Swapping side chains on a minibinder for a TerB family protein

The target was a TerB family tellurite resistance protein from a Myxococcales bacterium, possibly a single domain of it: MDAKLATCLLYTKVLTADGMMTENERAFLEQAMKHHGLTAEDRQKVLDLEGWDRAESALKSLDRESKERIVADLLDAASADGRLSPLEVATVKAIARDLGVET

The starting design was a 65-residue minibinder: SYLQSEINYVKGSLRRINNLIEHFPAQEGHDRDEEDAKTRKFYIRVLKREKAELEAELAELEAQA

The site was mostly helical. Target Val71, Ala72, Leu75 and Leu84 offered nonpolar surface among charged residues, including Glu68, Arg69, Asp73, Asp76 and Lys93, while Phe28, Gln31, Ala32 and His35 formed another patch. Two binder helices lay across the site. All structures and binding effects described here were computed, not measured in a laboratory.

Trial 1 swapped binder arginine 16 to histidine and isoleucine 17 to phenylalanine, both in the first helix. Arg16 had touched target Phe28 and formed a salt bridge with Asp76, which binder Ile17 also touched. Predicted binding was weaker. His16 met target Ser79 and Phe17 reached target Ala72, but the salt bridge became a hydrogen bond, probably a poorer match for a carboxylate.

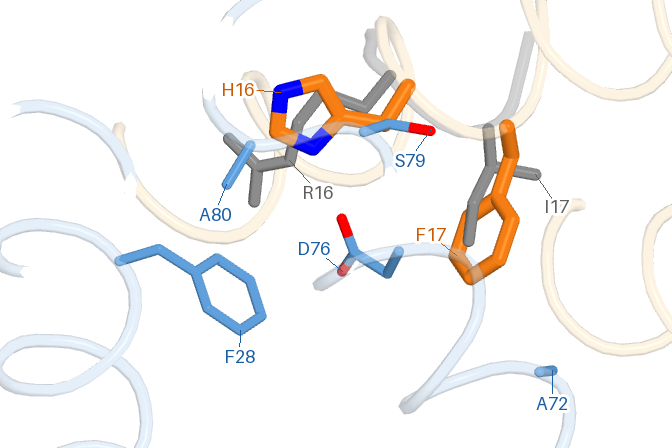
Arginine 16 to histidine and isoleucine 17 to phenylalanine near target Phe28, Ala72 and Asp76, with old side chains gray, new ones orange and target residues blue. Each close-up shows one of several predicted models, with close polar atoms joined by dashes; the text follows the consensus of the predictions, so the two can differ.

Trial 2 changed tyrosine 9 to phenylalanine in the first helix and valine 46 to tyrosine in the second. Tyr9 had rested on target Gln31, Ala32 and His35, and Val46 on target Glu68, Val71 and Ala72. The variant was predicted to bind far worse and could not be placed reliably. Crowding at position 46 or the missing hydroxyl at 9 may have been responsible.

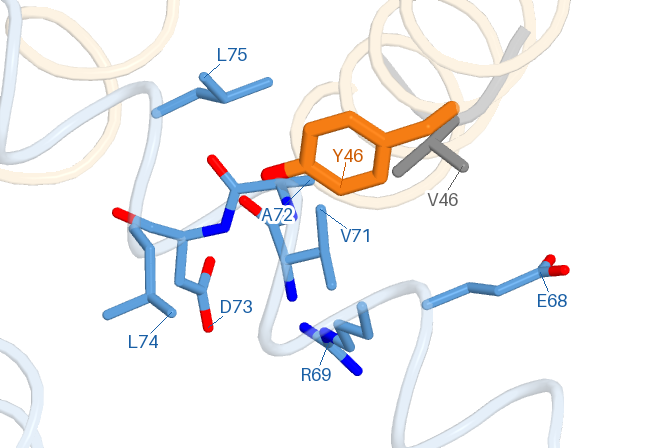
Valine 46 to tyrosine, overlaid on the earlier pose near target Glu68, Val71 and Ala72.

Trial 3 swapped tyrosine 9 to leucine, at the target's His35 patch, and arginine 45 to tyrosine, where Arg45 had paired with target Glu68. The swaps were computed to be highly unfavorable. Leu9 reached only target Gln31, and Tyr45 merely grazed target Glu68. Losing both a broad ring and a charge pair probably contributed.

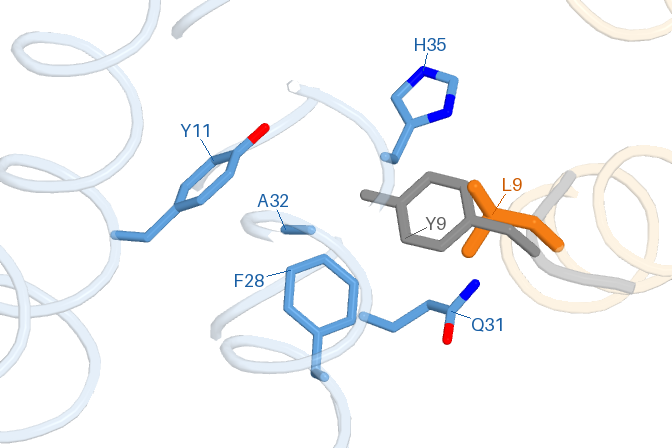
Tyrosine 9 to leucine near target Gln31, Ala32 and His35.

Trial 4 combined tyrosine 9 to leucine with glutamate 50 to tyrosine. On the second helix, Glu50 had touched target Ala72 and paired with Arg69, close to the like charge of Asp73. This design was predicted to bind worse. Tyr50 kept the packing and hydrogen-bonded to target Asp73, but the salt bridge was gone and Leu9 again covered only target Gln31, both plausible costs.

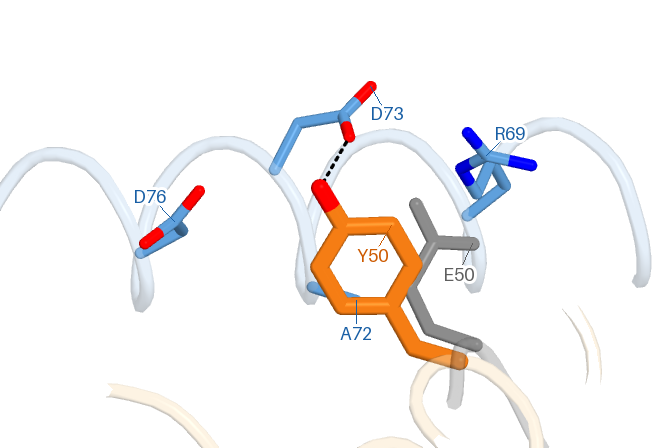
Glutamate 50 to tyrosine near target Arg69, Ala72 and Asp73.

Trial 5 changed tyrosine 9 to glutamine at the same patch and phenylalanine 42 to threonine, where the ring had lain against target Val101 and Glu102. Predicted binding was much weaker. No dependable arrangement emerged, so the loss of two aromatic surfaces was only a possible explanation.

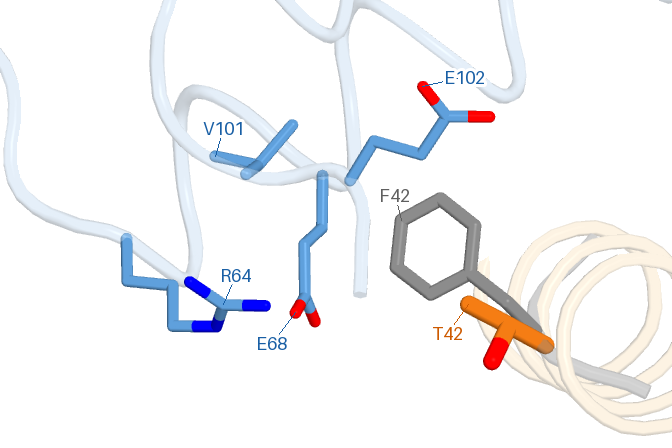
Phenylalanine 42 to threonine, overlaid on the earlier pose near target Val101 and Glu102.

Trial 6 swapped glutamate 6 to phenylalanine and glutamate 50 to leucine. The former had hydrogen-bonded to target His35, and the latter had paired with target Arg69. Together they were predicted to destabilize the complex greatly. Phe6 lay against target Lys34 and His35, and Leu50 against target Arg69 and Ala72, but nonpolar contact apparently could not replace the polar bonds.

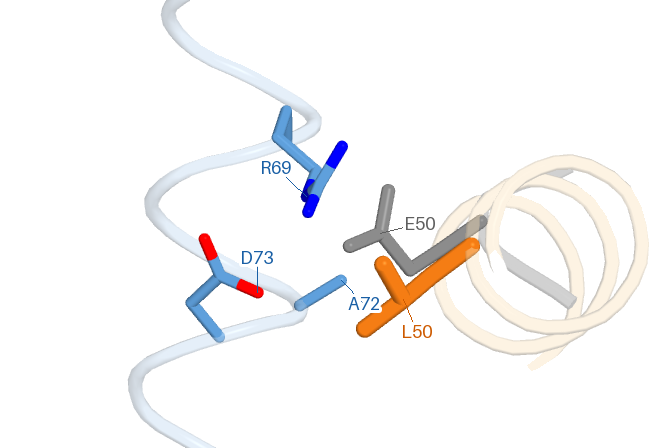
Glutamate 50 to leucine near target Arg69, Ala72 and Asp73.

Trial 7 changed serine 5 to glutamine and tyrosine 43 to leucine. Ser5 had brushed target Lys34, while Tyr43, on the second helix, had contacted target Val71, Leu75 and Lys93. Predicted binding was about the same, and the swaps were not kept. Gln5 stayed peripheral and Leu43 still met target Leu75 and Lys93, suggesting that a ring was not essential there.

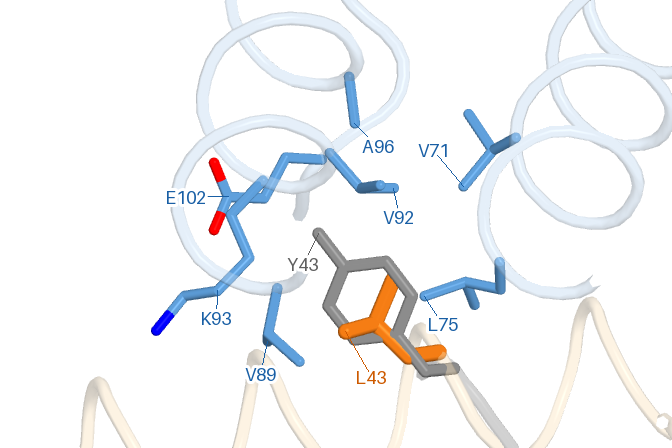
Tyrosine 43 to leucine near target Val71, Leu75 and Lys93.

Trial 8 swapped serine 13 to proline and arginine 16 to tyrosine. Both old residues had bonded to target Asp76 from the first helix. The variant was predicted to bind far worse, and its placement was uncertain. Proline may have distorted the helix, and tyrosine offered the aspartate no positive charge.

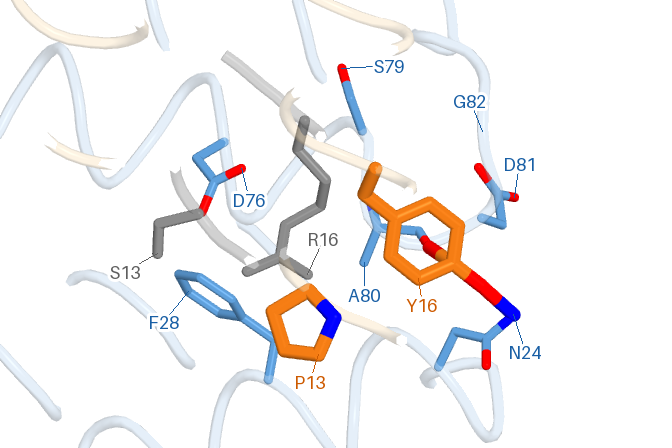
Serine 13 to proline and arginine 16 to tyrosine near target Phe28, Asp76 and Ser79.

Trial 9 changed tyrosine 43 to phenylalanine and glutamate 50 to lysine. Tyr43 had sat against target Val71, Leu75 and Lys93, and Glu50 beside target Arg69 and Asp73. Predicted binding was stronger, making this the best design so far, and both swaps were carried forward. Phe43 added target Val92 to its contacts, while Lys50 formed a salt bridge with target Asp73 in place of the one to Arg69. Turning a repulsion into an attraction may have helped, as may a less polar ring, but their shares could not be separated.

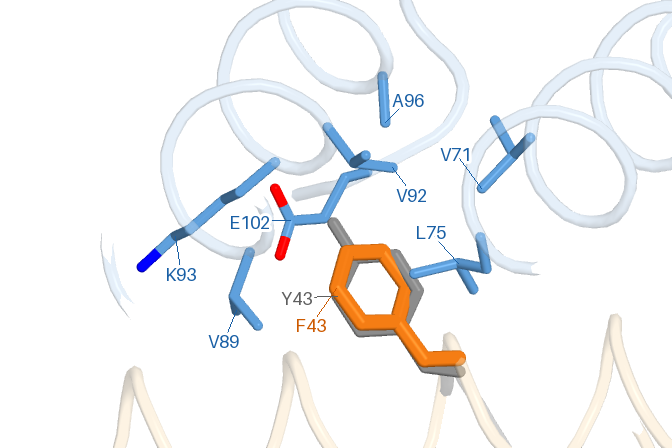
Tyrosine 43 to phenylalanine near target Val71, Leu75, Val92 and Lys93.

Trial 10 swapped phenylalanine 42 to asparagine and valine 46 to isoleucine. Phe42 had touched target Glu68, Val101 and Glu102, and Val46 target Glu68 and Ala72. The pair was computed to be roughly neutral and was set aside. Asn42 hydrogen-bonded to the target backbone at Val101 and Glu102, and Ile46 reached target Val71, perhaps compensating for the ring.

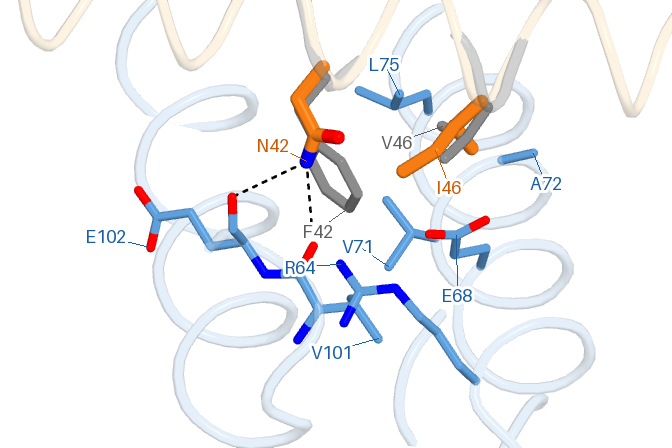
Phenylalanine 42 to asparagine and valine 46 to isoleucine near target Val71, Val101 and Glu102.

Trial 11 changed glutamate 6 to methionine and arginine 16 to lysine. Glu6 had bonded to target His35, and Arg16 had spanned target Phe28 and Asp76. The result was predicted to bind worse. Met6 touched target His35 without a hydrogen bond. Lys16 kept the salt bridge but left target Phe28 for Ser79, so charge alone may not have replaced arginine's flat guanidinium group.

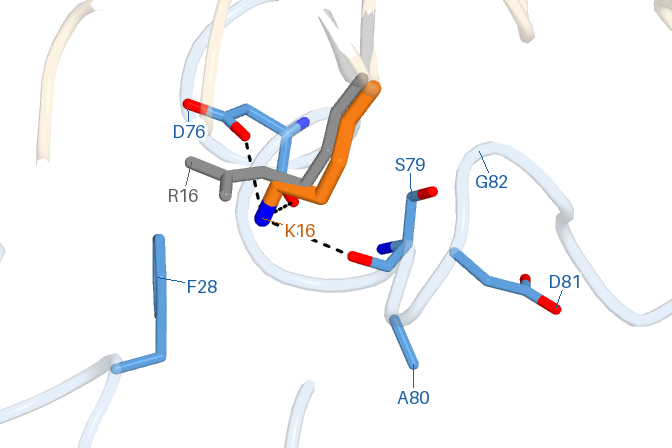
Arginine 16 to lysine near target Phe28, Asp76 and Ser79.

Trial 12 swapped tyrosine 9 to asparagine and glutamate 35 to lysine. Tyr9 had covered the target's His35 patch, while binder Glu35 had skimmed target Lys93 and Thr103. The swaps were predicted to destabilize the complex severely. Asn9 scarcely reached target Gln31, Lys35 found no lasting partner, and binder Glu6 lost its hydrogen bond. Asparagine was probably too small for the patch.

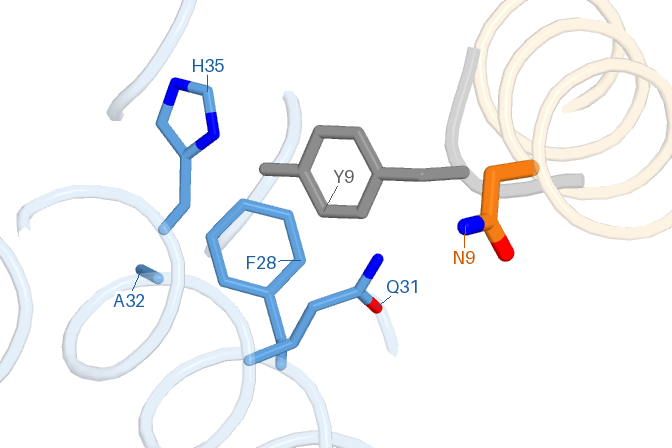
Tyrosine 9 to asparagine near target Gln31, Ala32 and His35.

Trial 13 changed glutamate 6 to glutamine and glutamate 53 to aspartate, the partners of target His35 and Arg69 respectively. Predicted binding hardly moved, and neither swap was kept. Asp53 preserved the salt bridge despite its shorter reach. Gln6 only brushed target His35, but binder Glu57 gained a hydrogen bond to it, possibly filling the gap.

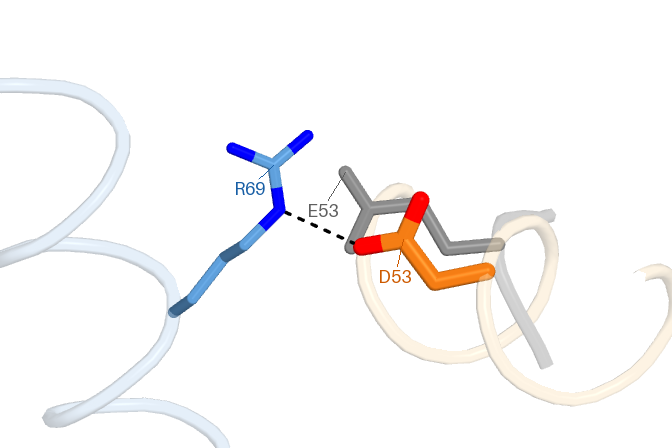
Glutamate 53 to aspartate near target Arg69.

Trial 14 swapped arginine 49 to histidine and lysine 50 to valine. Arg49 had formed salt bridges with target Glu65 and Glu68, and Lys50 with target Asp73. The change was computed to be unfavorable. His49 barely reached target Glu65, and Val50 rested on target Arg69 and Ala72. The lost charge pairs were the likely cause.

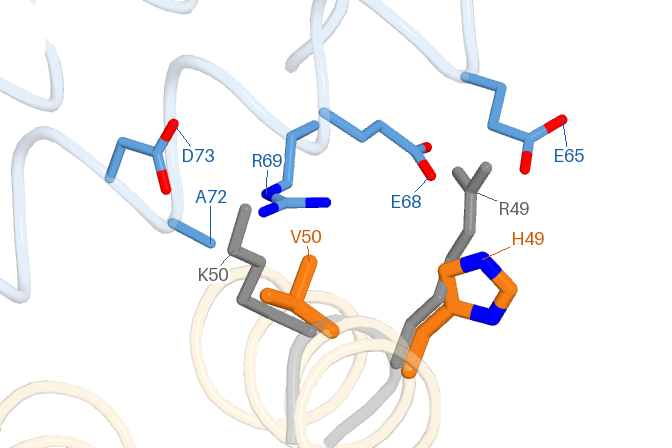
Arginine 49 to histidine and lysine 50 to valine near target Glu65, Glu68 and Asp73.

Trial 15 changed proline 25 to glutamate in the first helix and lysine 38 to alanine in the second. Neither had held a steady target contact in the best design so far. The variant was predicted to bind better, and both swaps were carried forward. The new residues also lacked lasting contacts, although binder Glu35 gained a salt bridge with target Arg97. Direct contacts did not explain the gain; glutamate and alanine both suit helices and may have steadied the fold.

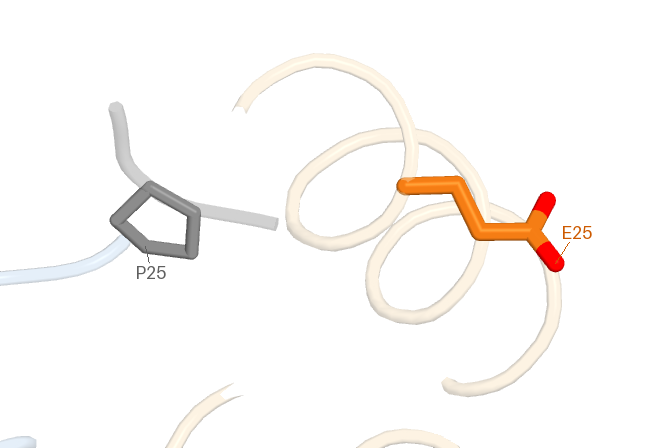
Proline 25 to glutamate, with the old binder overlaid on the new pose and no target residue drawn.

Trial 16 swapped isoleucine 17 to tyrosine and leucine 20 to serine. Ile17 had touched target Asp76, and Leu20 target Leu75, Ser79 and Leu84. Predicted binding was weaker. Tyr17 added hydrogen bonds to target Ala72 and Asp73, but Ser20 made only glancing contact, and the loss of nonpolar packing probably outweighed them.

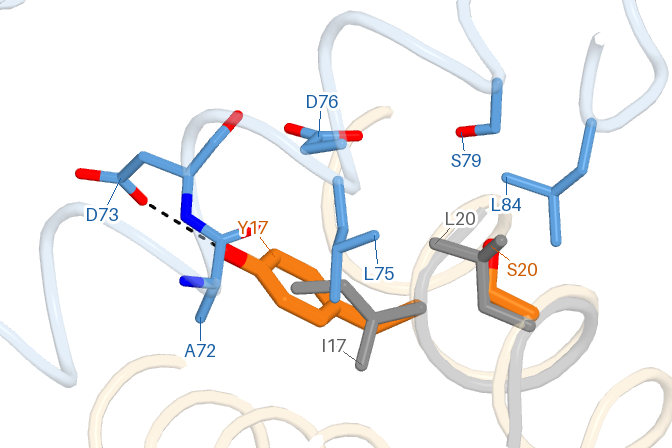
Isoleucine 17 to tyrosine and leucine 20 to serine near target Asp73, Leu75 and Leu84.

Trial 17 changed phenylalanine 24 to tyrosine and glutamate 57 to leucine. Phe24 had leaned on target Leu84, and Glu57 had grazed target His35. The variant was predicted to bind about as well and was not kept. Both new residues touched the target only lightly, suggesting tolerant positions at the rim.

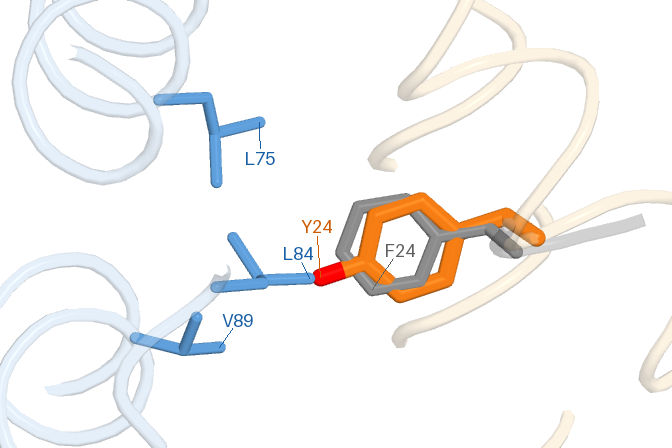
Phenylalanine 24 to tyrosine near target Leu75, Leu84 and Val89.

Trial 18 swapped phenylalanine 42 to glutamate and phenylalanine 43 to tryptophan. Phe42 had contacted target Glu68, Val71, Val101 and Glu102, and Phe43 target Val71, Leu75, Val92 and Lys93. Predicted binding was essentially unchanged, so the best design so far stood. Trp43 also reached target Val89, while Glu42 paired with target Arg64 but sat near the like charge of Glu68. Gains and losses may have canceled.

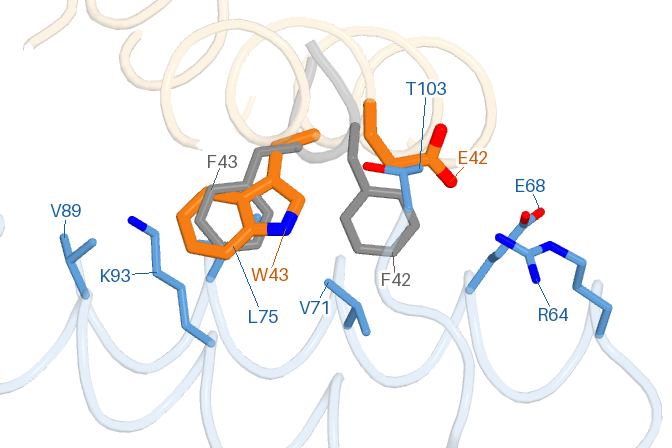
Phenylalanine 42 to glutamate and phenylalanine 43 to tryptophan near target Arg64, Glu68, Leu75 and Val89.

Trial 19 changed tyrosine 9 to histidine and arginine 16 to valine. Tyr9 had covered the target's His35 patch, and Arg16 had engaged target Phe28 and Asp76. The swaps were computed to be strongly unfavorable. His9 held no stable contact, Val16 hardly reached the target, and binder Glu6 and Ser13 lost their hydrogen bonds, suggesting that this stretch of helix had loosened its grip.

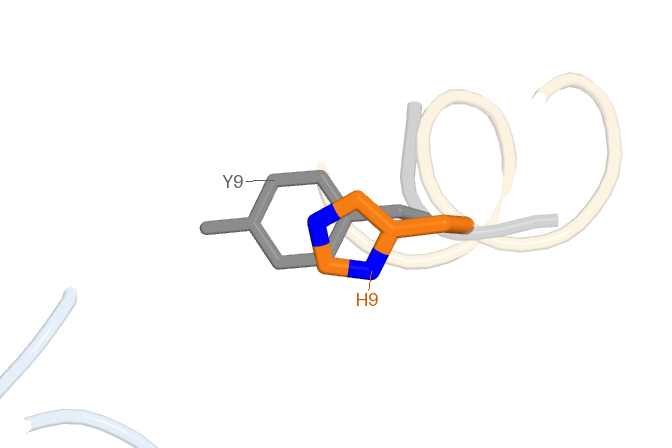
Tyrosine 9 to histidine, with the old binder overlaid on the new pose and no target residue drawn.

The best design overall came from trial 15: SYLQSEINYVKGSLRRINNLIEHFEAQEGHDRDEEDAATRKFFIRVLKRKKAELEAELAELEAQA

It carried proline 25 to glutamate, lysine 38 to alanine, tyrosine 43 to phenylalanine and glutamate 50 to lysine. It was predicted to bind far better than the starting design, with a confidently modeled interface.

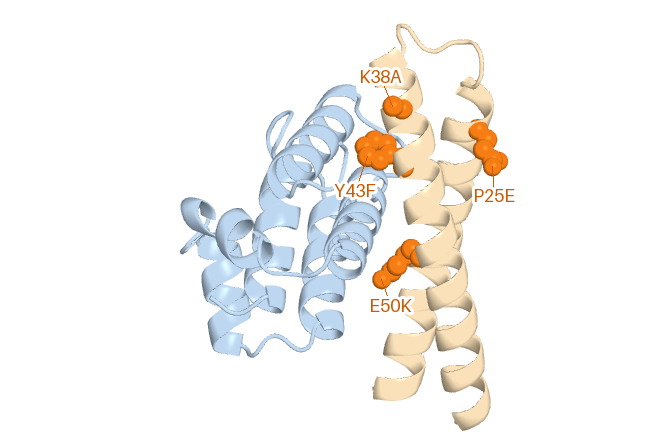
The final complex, with the target pale blue, the binder pale orange and side chains that differ from the start as orange spheres.

Because swaps came in pairs, the preference at any one position remained an inference. On the binder's first helix, the predictions favored tyrosine at 9 against target Gln31, Ala32 and His35, serine at 13 and arginine at 16 for target Asp76, and leucine at 20 against target Leu75 and Leu84. On the second, they favored a sizable nonpolar residue at 43 over target Leu75, valine or isoleucine at 46, positive side chains at 45, 49 and 50 for target Glu68 and Asp73, and an acid at 53 for target Arg69. Helix-friendly residues suited positions 25 and 38, while 24, 42 and 57 tolerated some variety. The predictions argued against replacing binder Tyr9 or Arg16, putting proline at 13, shrinking 20, adding a bulky ring at 46, or trading the second helix's salt bridges for uncharged contact.